The target was a DUF4806 domain-containing protein from Clupeocephala.

Target sequence: MGEMAEGRTPASGPATNQGPFPVQLPITNEEDFNEAEALLKTEAVRQKMIARLAMVGGTSSTCMIRRMLAAALTNGLACKFSWAGKAYKHSEAKLPFRDTCLQDCMFVASRQCDRKLTQQTFSDIVKNWLRYAPWRAGGLKKN

Starting nanobody, numbered sequentially along the chain: QVQLQESGGGLVQPGGSLRLSCAASGTGASLDSMGWYRQAPGKERELVASIVYDDITNYAESVEGRFTISRDNVKNTLYLQMNSLKPEDTAMYYCRDFSTKSWGQGTQVTVSS

All structures and binding outcomes here came from computational prediction, and none was measured.

## Design 1: D32 and K101

The binder mutations D32->Y in CDR1 and K101->E in CDR3 gave a large predicted loss against the starting nanobody, which remained the reference. Binder D32 had rested on target P20 and K101 on target Q24, whereas the variant could not be placed reliably. Glutamate may have been repelled by the target's acidic D32 and E35, but neither mutation was tested alone.

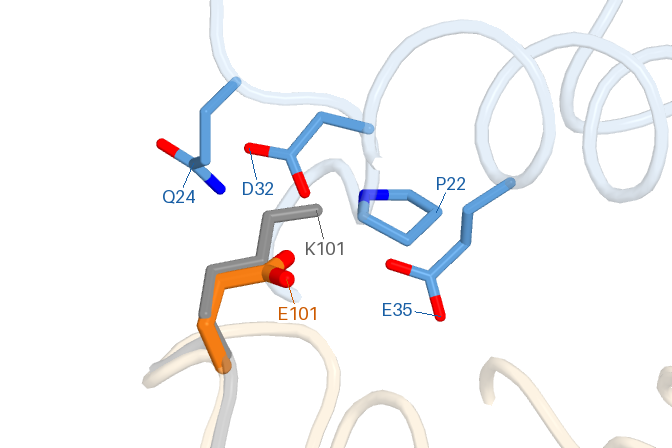
Binder K101->E overlaid on the reference pose, with the old side chain gray, the new one orange, and target P22, Q24, D32 and E35 blue. Only one of the repeated predictions is pictured each time, with dashes for its possible hydrogen bonds; the text goes by what most predictions agree on, which may be fewer bonds.

## Design 2: R96

With R96->Q in the binder's CDR3, predicted affinity fell sharply. Arginine had formed salt bridges with D32 and E35 on a target helix, and without it no credible complex emerged. Glutamine can form hydrogen bonds but carries no charge, so this charge pairing probably anchored the interface.

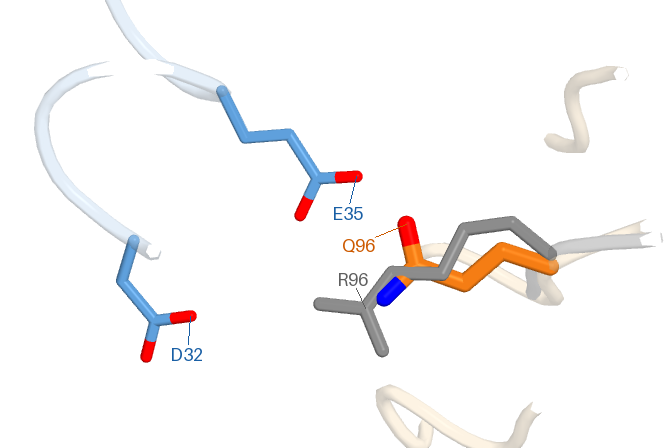
Binder R96->Q overlaid on the reference pose beside target D32 and E35.

## Design 3: S33, Y53, D54 and F98

Combining S33->F, Y53->G, D54->E and F98->M in the binder was predicted to be highly deleterious. Y53 had lain against target G19, P22, A44 and V45, and F98 against target E35 and L39. S33 had only grazed target P20 and P22, and D54 had no consistent partner. Removing two aromatic rings plausibly explained why the variant found no dependable position, though the blame could not be divided.

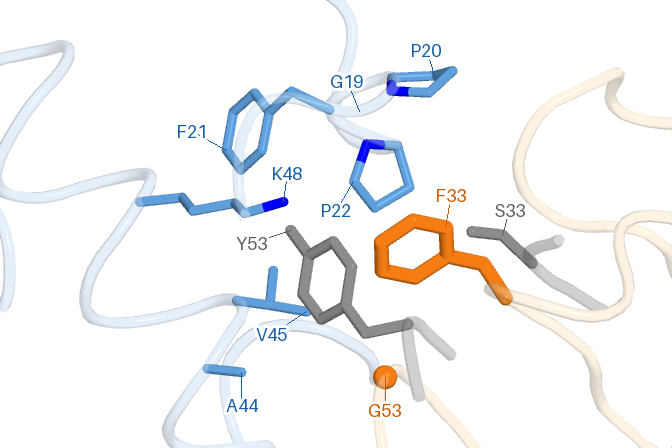
Binder Y53->G and S33->F with target G19 to P22, A44, V45 and K48.

## Design 4: N58

Predicted affinity rose with N58->S in the binder's CDR2, and this design became the reference. Asparagine had brushed target K41 and T42, while the smaller serine brushed only T42. Such marginal contacts did not explain the gain.

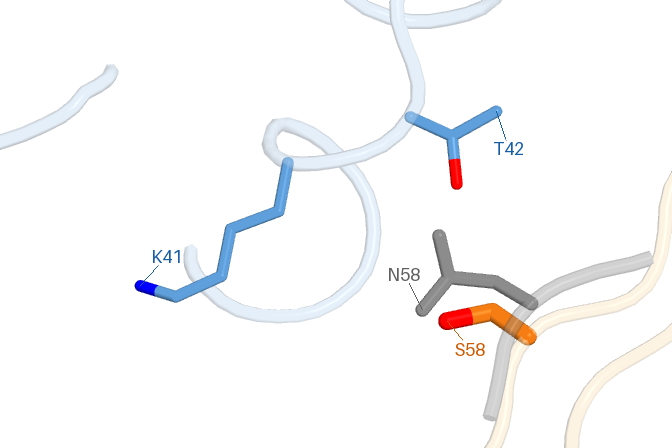
Binder N58->S beside target K41 and T42.

## Design 5: S33, R96, F98 and K101

A large predicted loss followed the binder mutations S33->E, R96->E, F98->Y and K101->Y. In the reference, S33 had hydrogen-bonded to the backbone of target P20, F98 had touched target P22, E35 and L39, and K101 had joined R96 in pairing with target D32. The variant's placement was uncertain. Removing both positive charges and facing the acidic helix with glutamate was a likely cause.

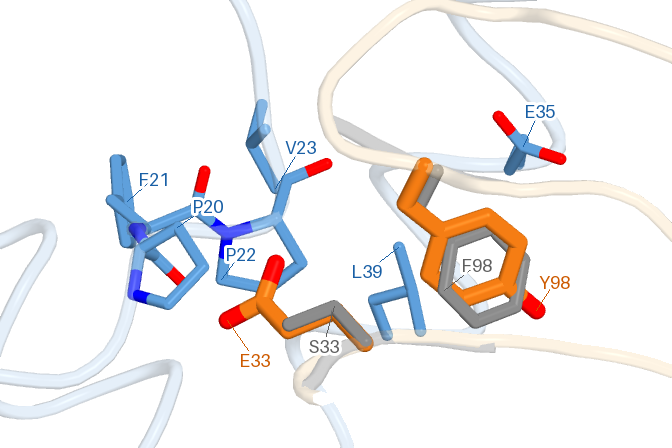
Binder F98->Y and S33->E overlaid on the reference pose with target P20 to V23, E35 and L39.

## Design 6: Y53 and F98

The binder pair Y53->S and F98->P was predicted to be very harmful. Both rings had leaned on target P22, with the tyrosine also reaching target G19, A44, V45 and K48, and the phenylalanine target E35 and L39. No convincing complex remained. Serine and proline offer much less surface to bury, and proline may also have distorted CDR3.

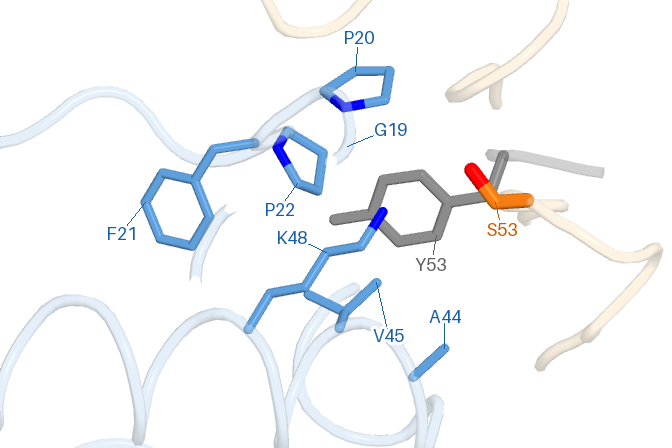
Binder Y53->S with target G19 to P22, A44, V45 and K48.

## Design 7: V52 and Y53

Predicted affinity fell steeply with V52->A and Y53->K in the binder's CDR2. V52 had made faint contact with target P22, L39 and V45, next to the largely nonpolar patch under binder Y53. The variant had no trustworthy binding position. A flexible, charged lysine probably suited that patch poorly, especially near target K48, and alanine may have left a gap.

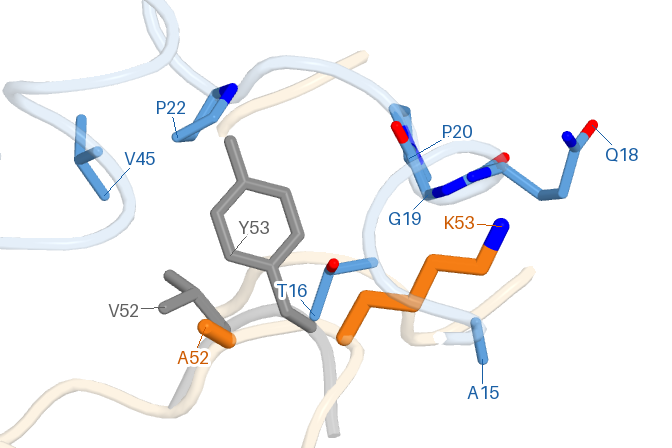
Binder Y53->K and V52->A overlaid on the reference pose, with target residues including G19, P20, P22 and V45.

## Design 8: F98

On its own, F98->L in the binder's CDR3 was predicted to be strongly deleterious. Phenylalanine had sat among target P22, E35 and L39, while the leucine variant could not be positioned with any certainty. Since leucine is also hydrophobic, the site seemed to need the breadth or flat shape of the ring.

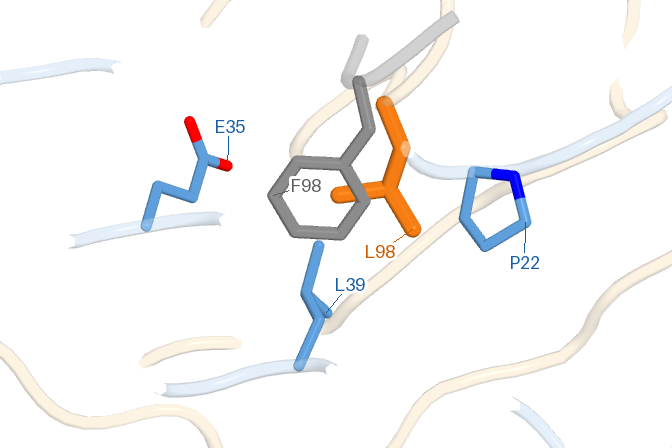
Binder F98->L among target P22, E35 and L39.

## Design 9: Y53 and S58

Together, Y53->F and S58->R in the binder's CDR2 brought a predicted gain, and both passed into the new reference. F53 kept the ring's contacts with target P22, A44, V45 and K48, giving up only G19. Where serine had skimmed target T42, the longer arginine lay against both K41 and T42. That added surface may have helped, but the effects of the two mutations were not separated.

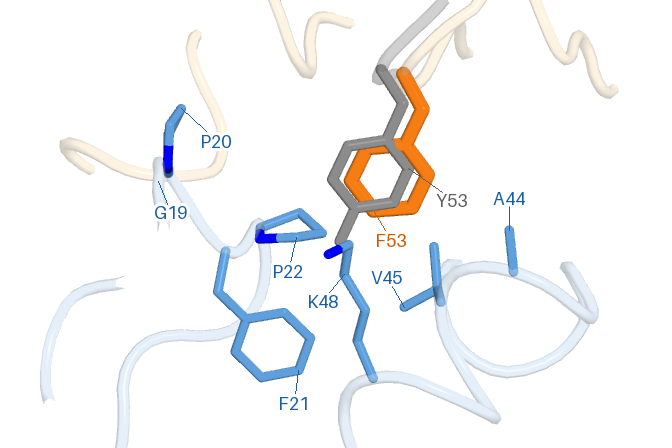
Binder Y53->F with target G19 to P22, A44, V45 and K48.

## Design 10: R58 and K101

Two charge reversals in the binder, R58->E and K101->D, made predicted affinity fall far below that of the reference. R58 had rested on target K41 and T42, and K101 had touched target Q24 and formed a salt bridge with target D32. No reliable arrangement was found for the variant. As in design 1, an acid at binder position 101 probably met repulsion, although E58 may have contributed.

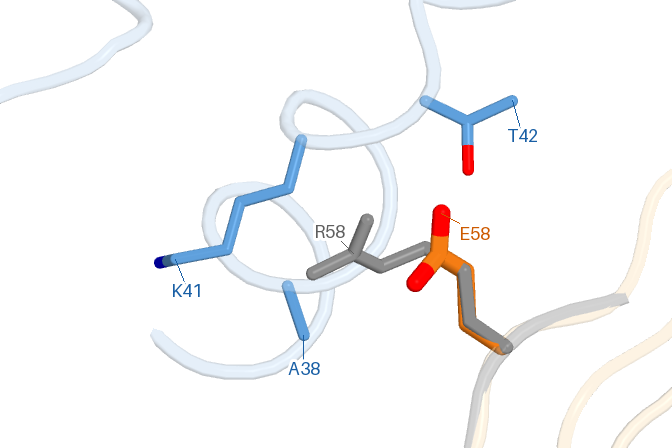
Binder R58->E overlaid on the reference pose near target A38, K41 and T42.

## Design 11: S33

The single mutation S33->F in the binder's CDR1 was predicted to be harmful, leaving the reference unchanged. Serine had contacted target P22, and phenylalanine spread across target P20, F21 and P22. However, binder D32 lost target P20, and binder F53 lost target P22. The new ring apparently displaced its neighbours, at a cost that outweighed its own contacts in this setting.

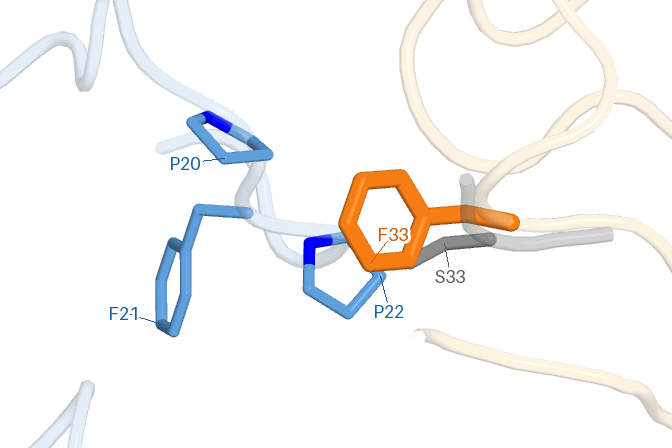
Binder S33->F against target P20, F21 and P22.

## Design 12: V52

V52->T in the binder's CDR2 produced a large predicted loss. Valine had nestled against target V45, whereas the threonine variant yielded no well-defined complex. Threonine has nearly the same shape but exchanges a methyl group for a hydroxyl, suggesting that a polar group was costly in this nonpolar spot.

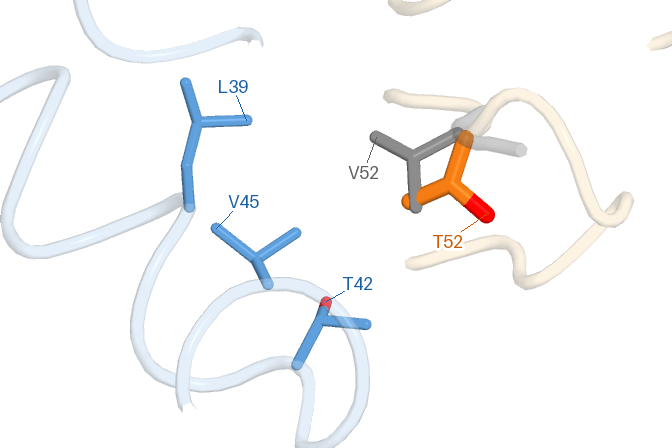
Binder V52->T overlaid on the reference pose near target L39, T42 and V45.

## Design 13: S33, R96, S99 and K101

Predicted affinity fell heavily when the binder carried S33->G, R96->K, S99->E and K101->R. S33 had touched target P22, and S99 had touched target P20 and made a backbone hydrogen bond with target Q24. The variant's contacts were too uncertain to read, even though both salt-bridging positions stayed positive. Lysine may have failed to span target D32 and E35 as arginine had, or the new acid may have weakened CDR3's attraction to them.

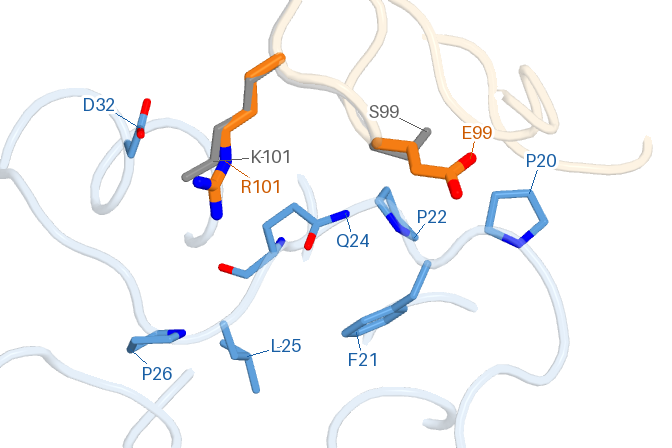
Binder S99->E and K101->R overlaid on the reference pose, with target residues including P20, P22, Q24 and D32.

## Design 14: S33 and R58

Pairing S33->F with R58->K in the binder was predicted to be severely deleterious. The original residues had met target P22 and target K41 and T42, respectively, and the variant lacked a credible placement. S33->F alone had cost less, so lysine appeared to add harm, at least alongside F33. Perhaps it could not replace arginine's broad, flat tip.

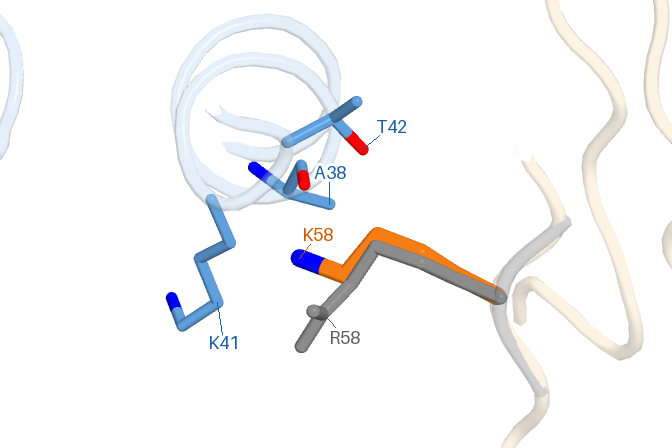
Binder R58->K overlaid on the reference pose near target A38, K41 and T42.

## Design 15: S30, S33, F53 and S99

The binder mutations S30->N, S33->F, F53->Y and S99->Q were jointly predicted to be beneficial, and all four entered the reference. F33 again covered target P20, F21 and P22, and binder D32 again lost target P20. Y53 no longer lay on target P22 but kept target A44, V45 and K48 and hydrogen-bonded to the backbone of target P20. N30 and Q99 gave up the serines' contacts with target P20, while Q99 preserved the backbone hydrogen bond to target Q24. Binder R96 also gained close contact with target E35.

Tyrosine's hydrogen bond may have compensated for the contacts displaced by F33, which would explain the contrast with design 11. No variant isolated that pairing, so the credit belonged to the combination.

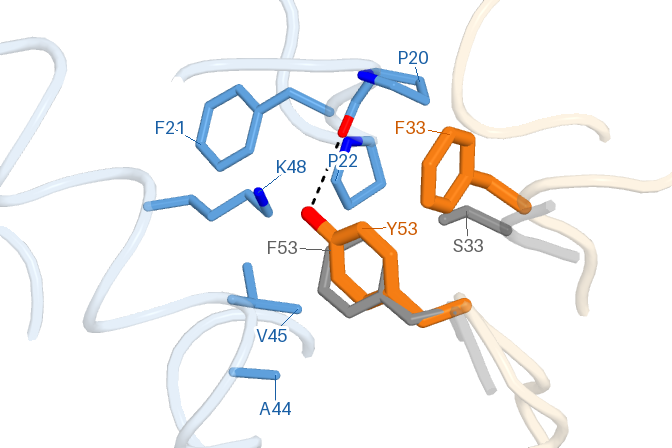
Binder F53->Y and S33->F with target P20 to P22, A44, V45 and K48.

## Design 16: S50

S50->I in the binder's framework gave a predicted loss and was not kept. Serine had scarcely reached target L39, and isoleucine settled against it. Meanwhile, binder R45 lost its salt bridge with target E31, and binder R96 lost its close fit against target E35. The added bulk may have shifted the helix, gaining a hydrophobic contact at the expense of those with its acidic residues.

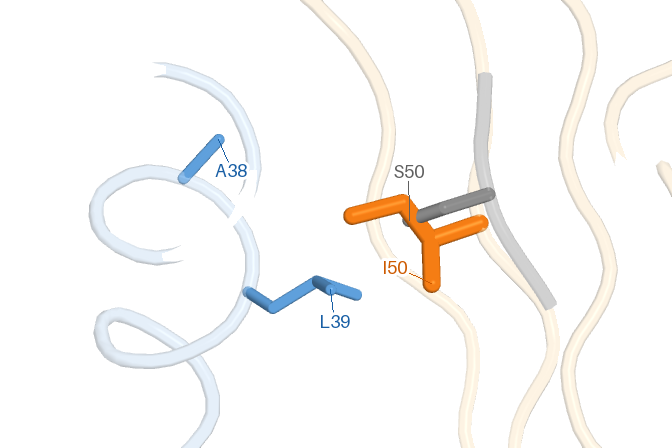
Binder S50->I beside target A38 and L39.

## What the predictions favored

The best design overall was design 15, with a large predicted gain over the start. Its net mutations were S30->N, S33->F, N58->R and S99->Q.

Final sequence: QVQLQESGGGLVQPGGSLRLSCAASGTGANLDFMGWYRQAPGKERELVASIVYDDITRYAESVEGRFTISRDNVKNTLYLQMNSLKPEDTAMYYCRDFQTKSWGQGTQVTVSS

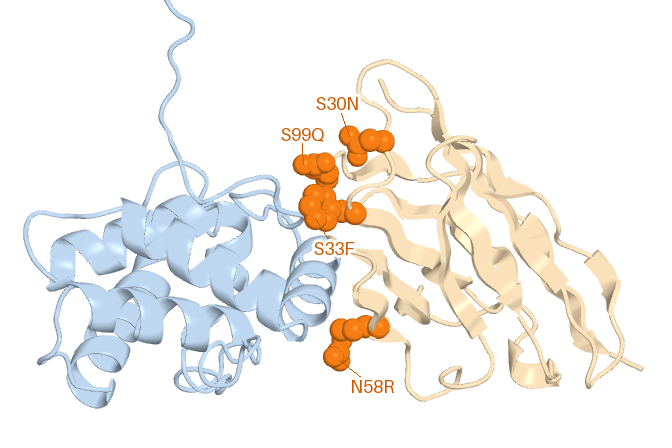
The whole final complex, with the target pale blue, the binder pale orange, and side chains that differ from the start as orange spheres.

The predictions favored positive charge facing the target's acidic helix: binder R96 paired with target D32 and E35, binder K101 with target D32, and binder R45 with target E31. Binder Y37 added a hydrogen bond to target E35.

They also favored aromatic rings over the target's proline-rich loop and the adjoining helices. These were phenylalanine at binder position 98, tyrosine or phenylalanine at 53, and phenylalanine at 33, the last only in the combination that included Y53. Around them, the binder fared best with nonpolar V52, with I56 and the long R58 against target T42, and with a backbone hydrogen bond from position 99 to target Q24.

The clearest binder changes to avoid were neutralizing R96, replacing the F98 ring with leucine, making V52 polar and enlarging S50 to isoleucine. Acids at 101 and nonaromatic residues at 53 also accompanied large predicted losses, though they were only tried together with other mutations.